# An antibody Fv against a Burkholderia AlpA family phage regulatory protein

Target sequence: MSTTTERLLRLPTVLGMVGLGKTTIYDMMKEGSFPKPRRVRNLSLWAETEVQAWIRSITLRETSTAQ

Starting design: VH: QVQLVQSGAEVKKPGSSVKVSCKASGGLFSYQIIGWVRQAPGQGLEWVGSVLALLDAVNYARKFQGRVTITADKSSNIAYMELTSLRFEDTAVYYCARVIVEPSQDPDDGSTLILDVWGQGTTVTVSS VL: QSALTQPPSASGSPGQSVTISCTGTYNDNERYLSVSWYQQHAGKVPKLMIFEDSRRASGVPDRFSGSKSGNTASLTVSGLQAEDEADYYCSSVAVVSRPIVFGGGTKLTVL

Predicted complex (target, then binder):
Amino acid sequence: MSTTTERLLRLPTVLGMVGLGKTTIYDMMKEGSFPKPRRVRNLSLWAETEVQAWIRSITLRETSTAQ
Amino acid sequence: QVQLVQSGAEVKKPGSSVKVSCKASGGLFSYQIIGWVRQAPGQGLEWVGSVLALLDAVNYARKFQGRVTITADKSSNIAYMELTSLRFEDTAVYYCARVIVEPSQDPDDGSTLILDVWGQGTTVTVSS
Amino acid sequence: QSALTQPPSASGSPGQSVTISCTGTYNDNERYLSVSWYQQHAGKVPKLMIFEDSRRASGVPDRFSGSKSGNTASLTVSGLQAEDEADYYCSSVAVVSRPIVFGGGTKLTVL
């Protein structure tokens, strides 16, 4: 998936990648269903690969929704 | 504090279906992943599948694909697991649990999943 | 078809240490992520003890420790007490098949 060094992402980029709103992401983090960011100084930063891993886990590439 | 409370015991005949419920309280149900695990008498734990209520996103273990349907009713905060074409070997305690997504060491491999809050279990007995 | 293999039983006397192993058995393409451990007393629901190979869940005594070396994870219970008598299950995510998998369980007896 990644072709280069790990990227740390700020919230707007994360929201764009997953297609969800800020409140939704924070509520999911609170309930344990979305990866938490790292704190670097005063910034919340997500690892790009962790967000991509979440997408792969949650999209359930199987045909289960066809049932 | 999240709590999961399951429906009562069921006795079913072979070939029929069972639908077990799991009511969540505490926390925000729409944003939770609810998983299902079963345990036959004297046996170990076995994954059945899960649902993320917000997106109706489901994951079924291959063993159960075609016989299991997992759903979530966001208005009542209840997740359901329905198992059809019941067999004697489906006799088990069925647990629901909240699934927590954790980082993995190798980010290309996907996320680690753990089960931190469990329902009390629902005994399903398949008998003639 | 790869499974997490645990010994069916383990035992120790009070105050001793016991280690329970969890080994991924392979065909060539399956790989497992971080290991979690669950404790289940007879007639009770499972309880999360260890996750991310070695991290203790909240409220779990530090005499429970986890480690992983190569393809084998280990749960060590030191200072064994009577209430540690239970079934213990390892669990992981199988990368290729991507479901949660459980080991077969280990019945720990305190002598």

The site spanned two helical stretches of the target, Thr24 to Glu31 and Thr49 to Ile58, and the loop from Gly32 to Lys36. All structures here were modelled, and all binding outcomes were predicted from them rather than measured. Numbering runs sequentially along each chain, not by an antibody scheme.

## The heavy-chain loops around target Glu31

Step 1 made heavy-chain swaps L28W, N59R and D108Y. Leu28 had rested against target Glu31 with a backbone hydrogen bond, while Asn59 and Asp108 grazed target Leu60 and Thr49, respectively. The variant was expected to be a far weaker binder than the start. No reliable pose emerged; the added bulk may have crowded the interface.

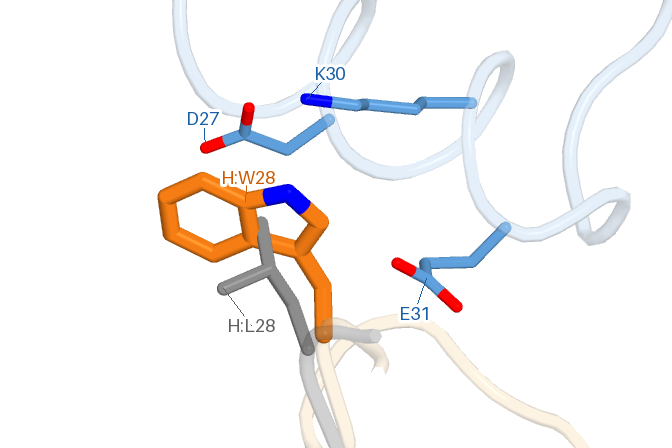
Heavy-chain L28W overlaid on the earlier pose near target Asp27, Lys30 and Glu31, with the old side chain gray, the new orange and the target blue. Only one of the repeated predictions is pictured each time, with dashes for its possible hydrogen bonds; the discussion ignores those that don't recur across predictions.

Step 2 combined heavy-chain Y31E, I33Y and V101I. Tyr31 had lain across target Thr24, Asp27, Met28 and Glu31; Ile33 touched target Ser33 and Ile58; Val101 met target Gly32 and Ser33. The calculation strongly disfavored the variant, leaving its placement uncertain. Replacing a ring with a carboxylate beside two target acids was one plausible cause.

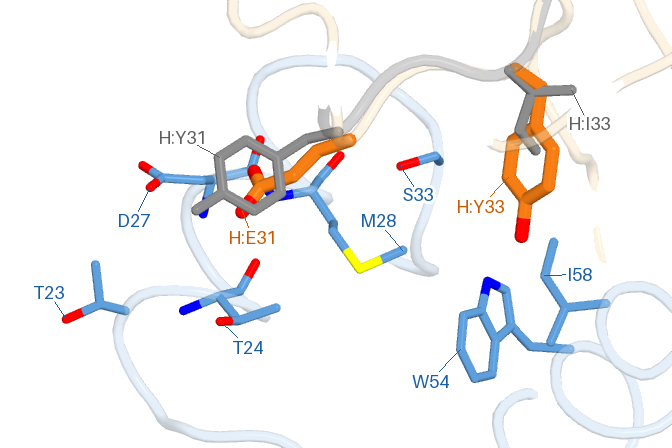
Heavy-chain Y31E and I33Y overlaid on the earlier pose near target Thr24, Asp27, Met28, Ser33 and Ile58.

Step 3 paired heavy-chain G110K with light-chain S97R, at positions without steady target contacts. It underperformed badly in silico. No dependable pose formed, and the original contacts offered no explanation.

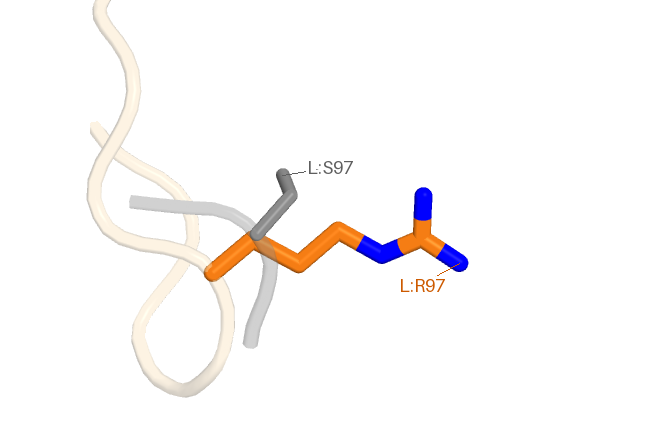
Light-chain S97R overlaid on the earlier pose, with no target residue close enough to draw.

Step 4 introduced heavy-chain L52R, R98Q and D109E. Leu52 had touched target Ile58, Arg98 formed a salt bridge with target Glu31, and Asp109 had no stable partner. The swaps were predicted to destabilize the complex greatly. The model could not place the binder, perhaps because an ion pair was gone and a charge faced a hydrophobic patch.

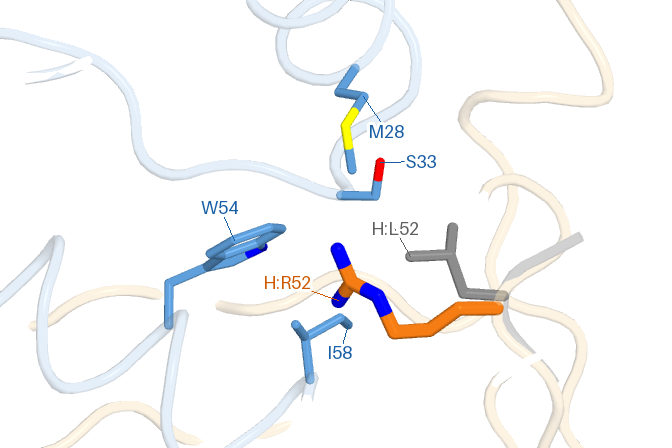
Heavy-chain L52R overlaid on the earlier pose near target Met28, Ser33, Trp54 and Ile58.

Step 5 tried heavy-chain L54Y, where leucine brushed target Thr24 and Met28, with R98Y at the same salt bridge. By the model, binding became far less likely. Again no pose was trustworthy. Losing Arg98 was common to both steps, though never tested alone.

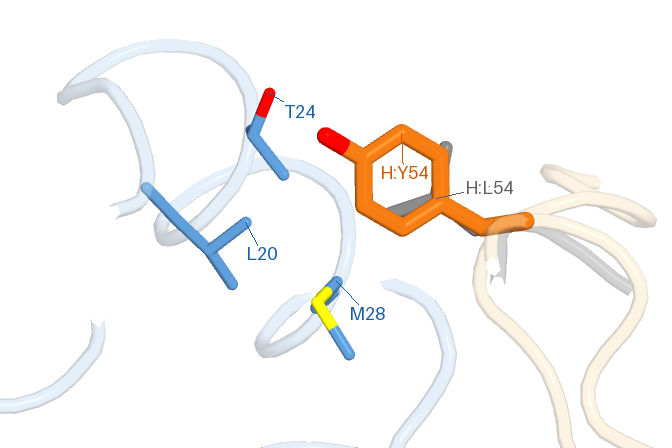
Heavy-chain L54Y overlaid on the earlier pose near target Leu20, Thr24 and Met28.

Step 6 made heavy-chain L28M, L54T and D56N. Leu28 lay against target Glu31, Leu54 skimmed target Thr24 and Met28, and Asp56 made no lasting contact. A much weaker binder was expected. The pose was unresolved; threonine may have offered too little hydrophobic surface.

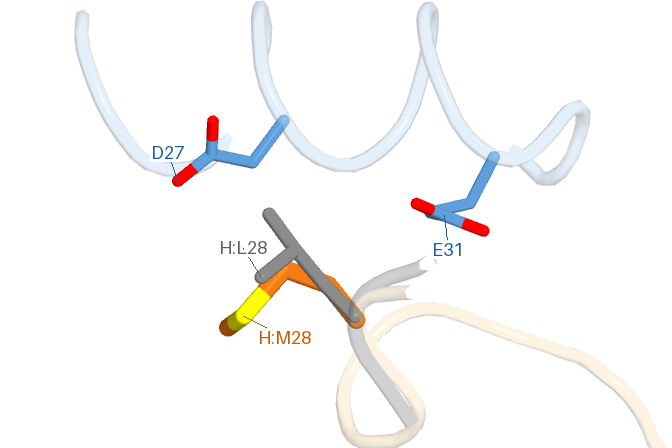
Heavy-chain L28M overlaid on the earlier pose near target Asp27 and Glu31.

Step 7 joined heavy-chain Y31F, at the ring lying on the target's Thr24 to Glu31 helix, with D108G, at the aspartate grazing target Thr49. The pair far outperformed the start in silico and became the running best. Phe31 kept tyrosine's contacts, including the backbone hydrogen bond to target Ser33, so the hydroxyl seemed dispensable. Gly108 lightly touched target Ser2, Glu6 and Thr49. Removing an acid near Glu6 may have helped, but neither swap was isolated.

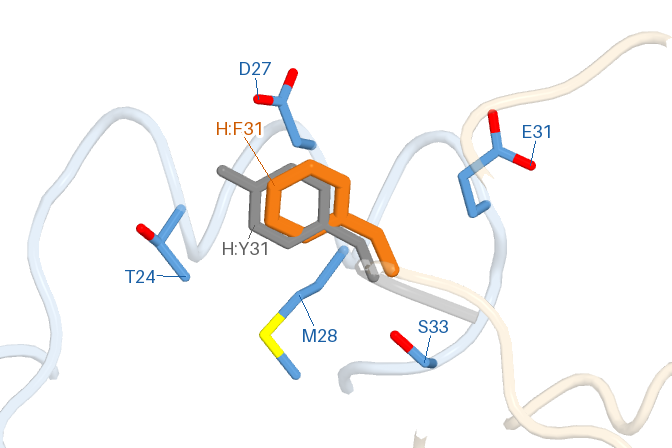
Heavy-chain Y31F with target Thr24, Asp27, Met28, Glu31 and Ser33.

## CDR-H2, CDR-H3 and the helix around target Trp54

Step 8 made heavy-chain L54M and L55I. Leu54 had brushed target Thr24 and Met28, and Leu55 target Leu20, Trp54 and Ile58. Predicted binding was essentially unchanged, and the running best stayed. Ile55 settled against target Leu20, Trp54 and Thr59, while Met54 grazed only Thr24 and the heavy-chain Arg98 salt bridge disappeared. Gains and losses may have cancelled.

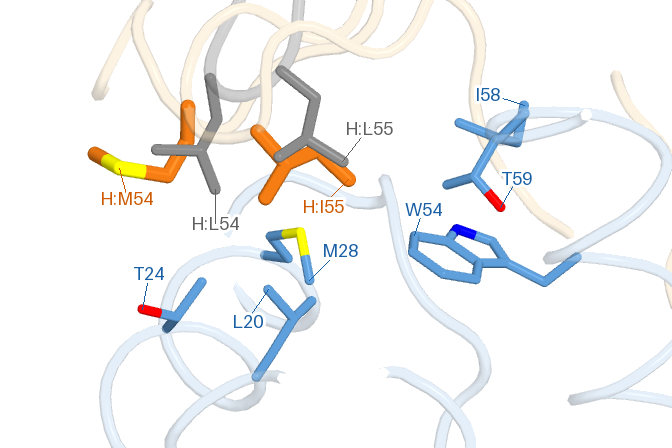
Heavy-chain L55I and L54M with target Leu20, Thr24, Met28, Trp54, Ile58 and Thr59.

Step 9 combined heavy-chain D106S and G110E with light-chain D28G. Only Gly110 had reached the target, faintly, at Thr49, Glu50 and Ala53. The calculation disfavored the variant. Glu110 met target Ala53 and formed a salt bridge with Arg56, and Ser106 grazed target Arg38, but heavy-chain Val101 lost target Phe34. The new ion pair possibly came at the expense of the loop's fit.

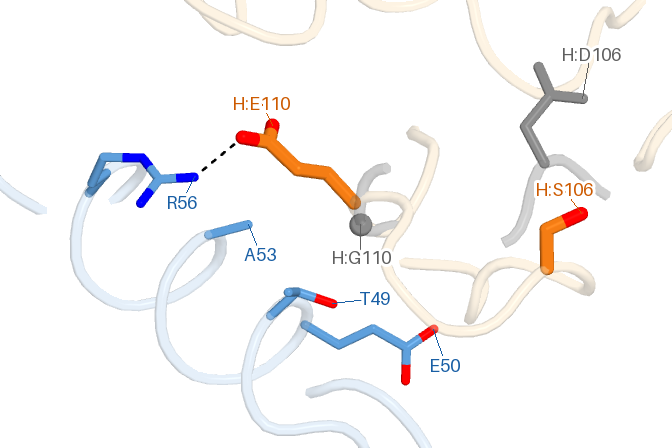
Heavy-chain G110E and D106S with target Thr49, Glu50, Ala53 and Arg56.

Step 10 tried heavy-chain I100W and G110Q with light-chain R98N. Ile100 had rested on target Gly32, while Gly110 and light-chain Arg98 skimmed the helix around target Ala53. The variant underperformed the running best in silico. Trp100 added contact with target Glu31 and heavy-chain Ser111 hydrogen-bonded to target Glu50, but the other swapped residues lost touch. The heavy-chain Arg98 salt bridge also broke, perhaps displaced by the large ring.

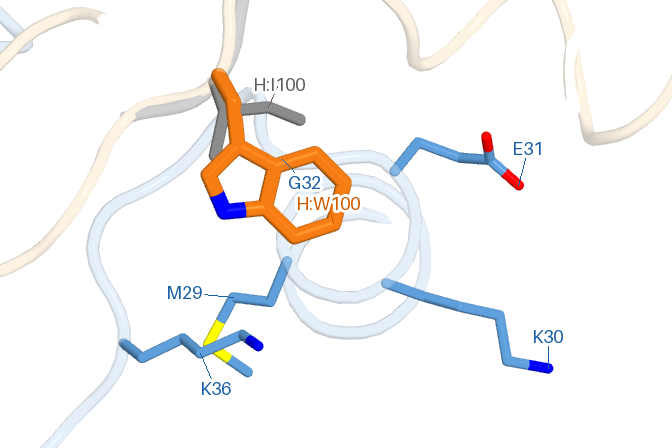
Heavy-chain I100W with target Met29, Lys30, Glu31, Gly32 and Lys36.

## CDR-H1 beside target Asp27

Step 11 paired heavy-chain L28M, beside target Glu31, with light-chain R98P, where arginine grazed target Ala53 and Ser57. By the model, binding was about equally likely, and neither swap was kept. Met28 retained leucine's contacts and reached target Asp27 and Lys30; Pro98 made no steady contact. This tolerance suggested that step 6 had suffered from its other swaps, although the background differed.

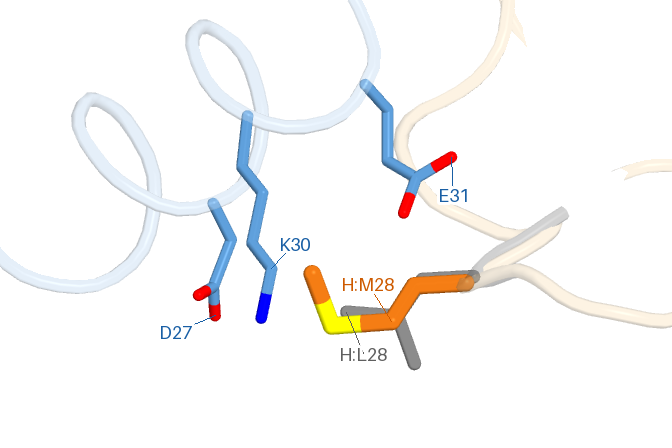
Heavy-chain L28M with target Asp27, Lys30 and Glu31.

Step 12 made heavy-chain L28K and D109E with light-chain D28G. Leu28 lay against target Glu31, Asp109 now brushed target Thr49, and the light-chain aspartate had no partner. The swaps were predicted to stabilize the complex, and all three entered the running best. Lys28 kept the Glu31 contacts and added a salt bridge to target Asp27, while the other positions gained nothing. Charge complementarity was the likeliest reason, though lysine was not tested alone.

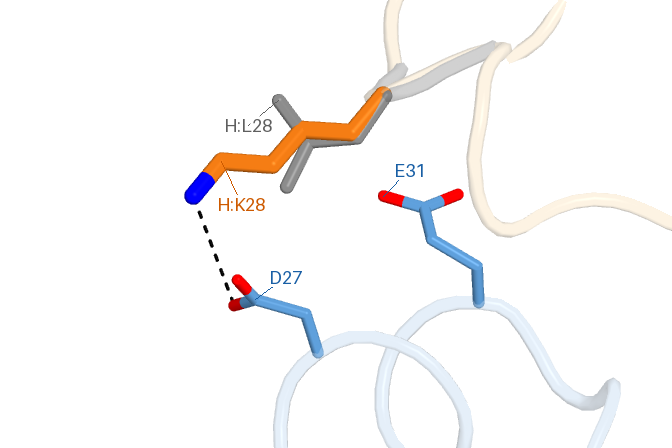
Heavy-chain L28K with target Asp27 and Glu31.

## CDR-H3 beside target Thr49 and Glu50

Step 13 combined heavy-chain G110E, where glycine skimmed target Thr49 and Glu50, with light-chain R31K, which lay out of contact. The variant was expected to be a weaker binder. Glu110 again met target Ala53 and Arg56, and heavy-chain Ser104 gained a backbone hydrogen bond to target Glu50. However, heavy-chain Glu102 lost its salt bridge to target Lys36, suggesting a loop rearrangement.

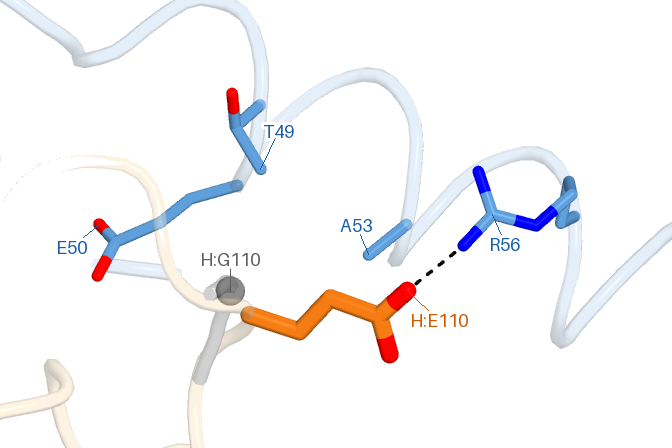
Heavy-chain G110E with target Thr49, Glu50, Ala53 and Arg56.

Step 14 made heavy-chain Q32L, V58T and G110E. Gln32 had hydrogen-bonded to target Glu31, Val58 had no steady partner, and Gly110 lay near target Glu50. The calculation strongly disfavored the combination. Leu32 still touched Glu31 but could not replace the hydrogen bond, a plausible extra cost. The pose shifted: Glu110 paired with target Arg56 and Thr58 grazed target Ile58 and Leu60, while heavy-chain Val101 traded target Phe34 and Pro35 for Trp54.

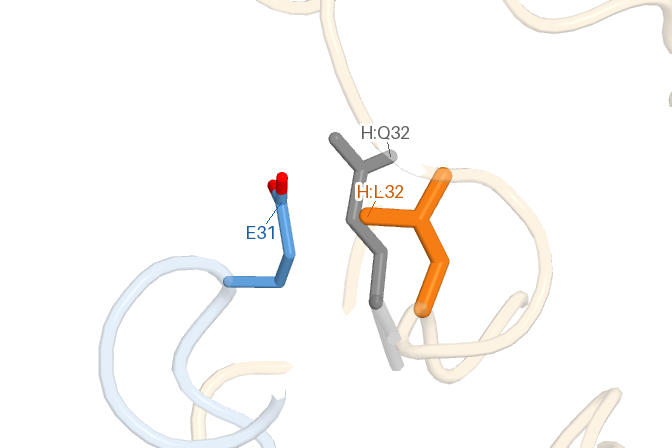
Heavy-chain Q32L with target Glu31.

Step 15 paired heavy-chain G110E, beside target Thr49 and Glu50, with light-chain S54N, at a non-contacting serine. By the model, the variant was less likely to bind. Glu110 touched target Ala53 without a salt bridge, and heavy-chain Glu102 again lost target Lys36. Every variant replacing Gly110 fared worse, whatever the charge, so the loop may have needed glycine's flexibility, though other swaps always accompanied it.

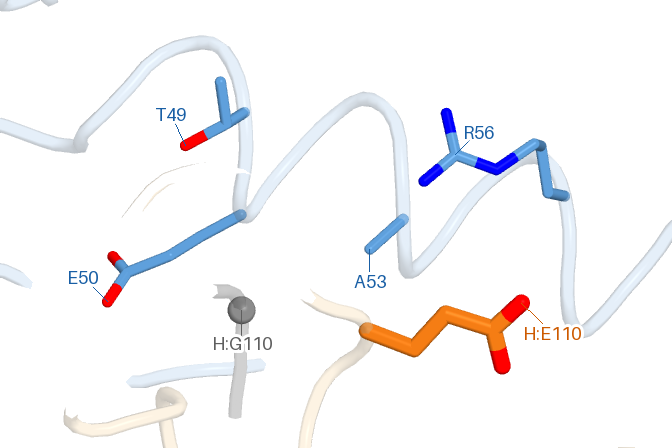
Heavy-chain G110E with target Thr49, Glu50, Ala53 and Arg56.

## The whole interface

The best design came from step 12 and carried heavy-chain L28K, Y31F, D108G and D109E with light-chain D28G. It far outperformed the start in silico, with a moderately confident predicted interface.

Final design: VH: QVQLVQSGAEVKKPGSSVKVSCKASGGKFSFQIIGWVRQAPGQGLEWVGSVLALLDAVNYARKFQGRVTITADKSSNIAYMELTSLRFEDTAVYYCARVIVEPSQDPGEGSTLILDVWGQGTTVTVSS VL: QSALTQPPSASGSPGQSVTISCTGTYNGNERYLSVSWYQQHAGKVPKLMIFEDSRRASGVPDRFSGSKSGNTASLTVSGLQAEDEADYYCSSVAVVSRPIVFGGGTKLTVL

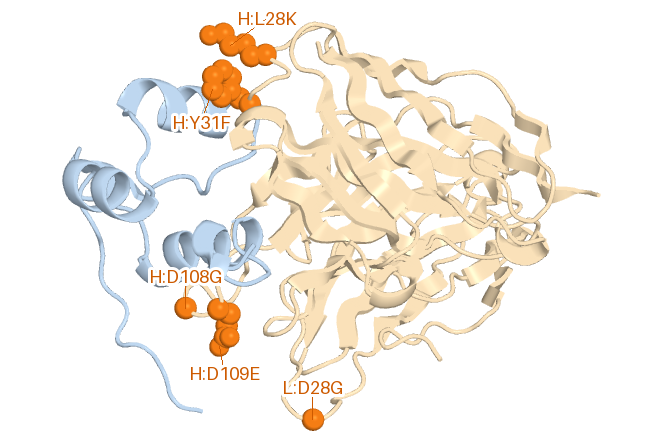
The final complex, with the target pale blue, the binder pale orange and side chains differing from the start as orange spheres.

For this target, the predictions favored a heavy-chain interface. Target Asp27 and Glu31 were matched by positive side chains at 28 and 98 and a hydrogen-bond donor at 32, beside a phenylalanine at 31 lying on the helix. Compact hydrophobic residues at 33, 100 and 101 covered the target's Gly32 to Pro35 loop, and an acid at 102 paired with target Lys36. Nonpolar residues at 52, 55 and 57 met target Met28 and Ile58, while Asn59 hydrogen-bonded to the backbone of target Ser57.

With the caution that swaps always came in groups, the predictions favored keeping heavy-chain Gly108, Gly110, Gln32 and Arg98, and avoiding an acid at 31, a charge at 52, or tryptophan at 28 or 100.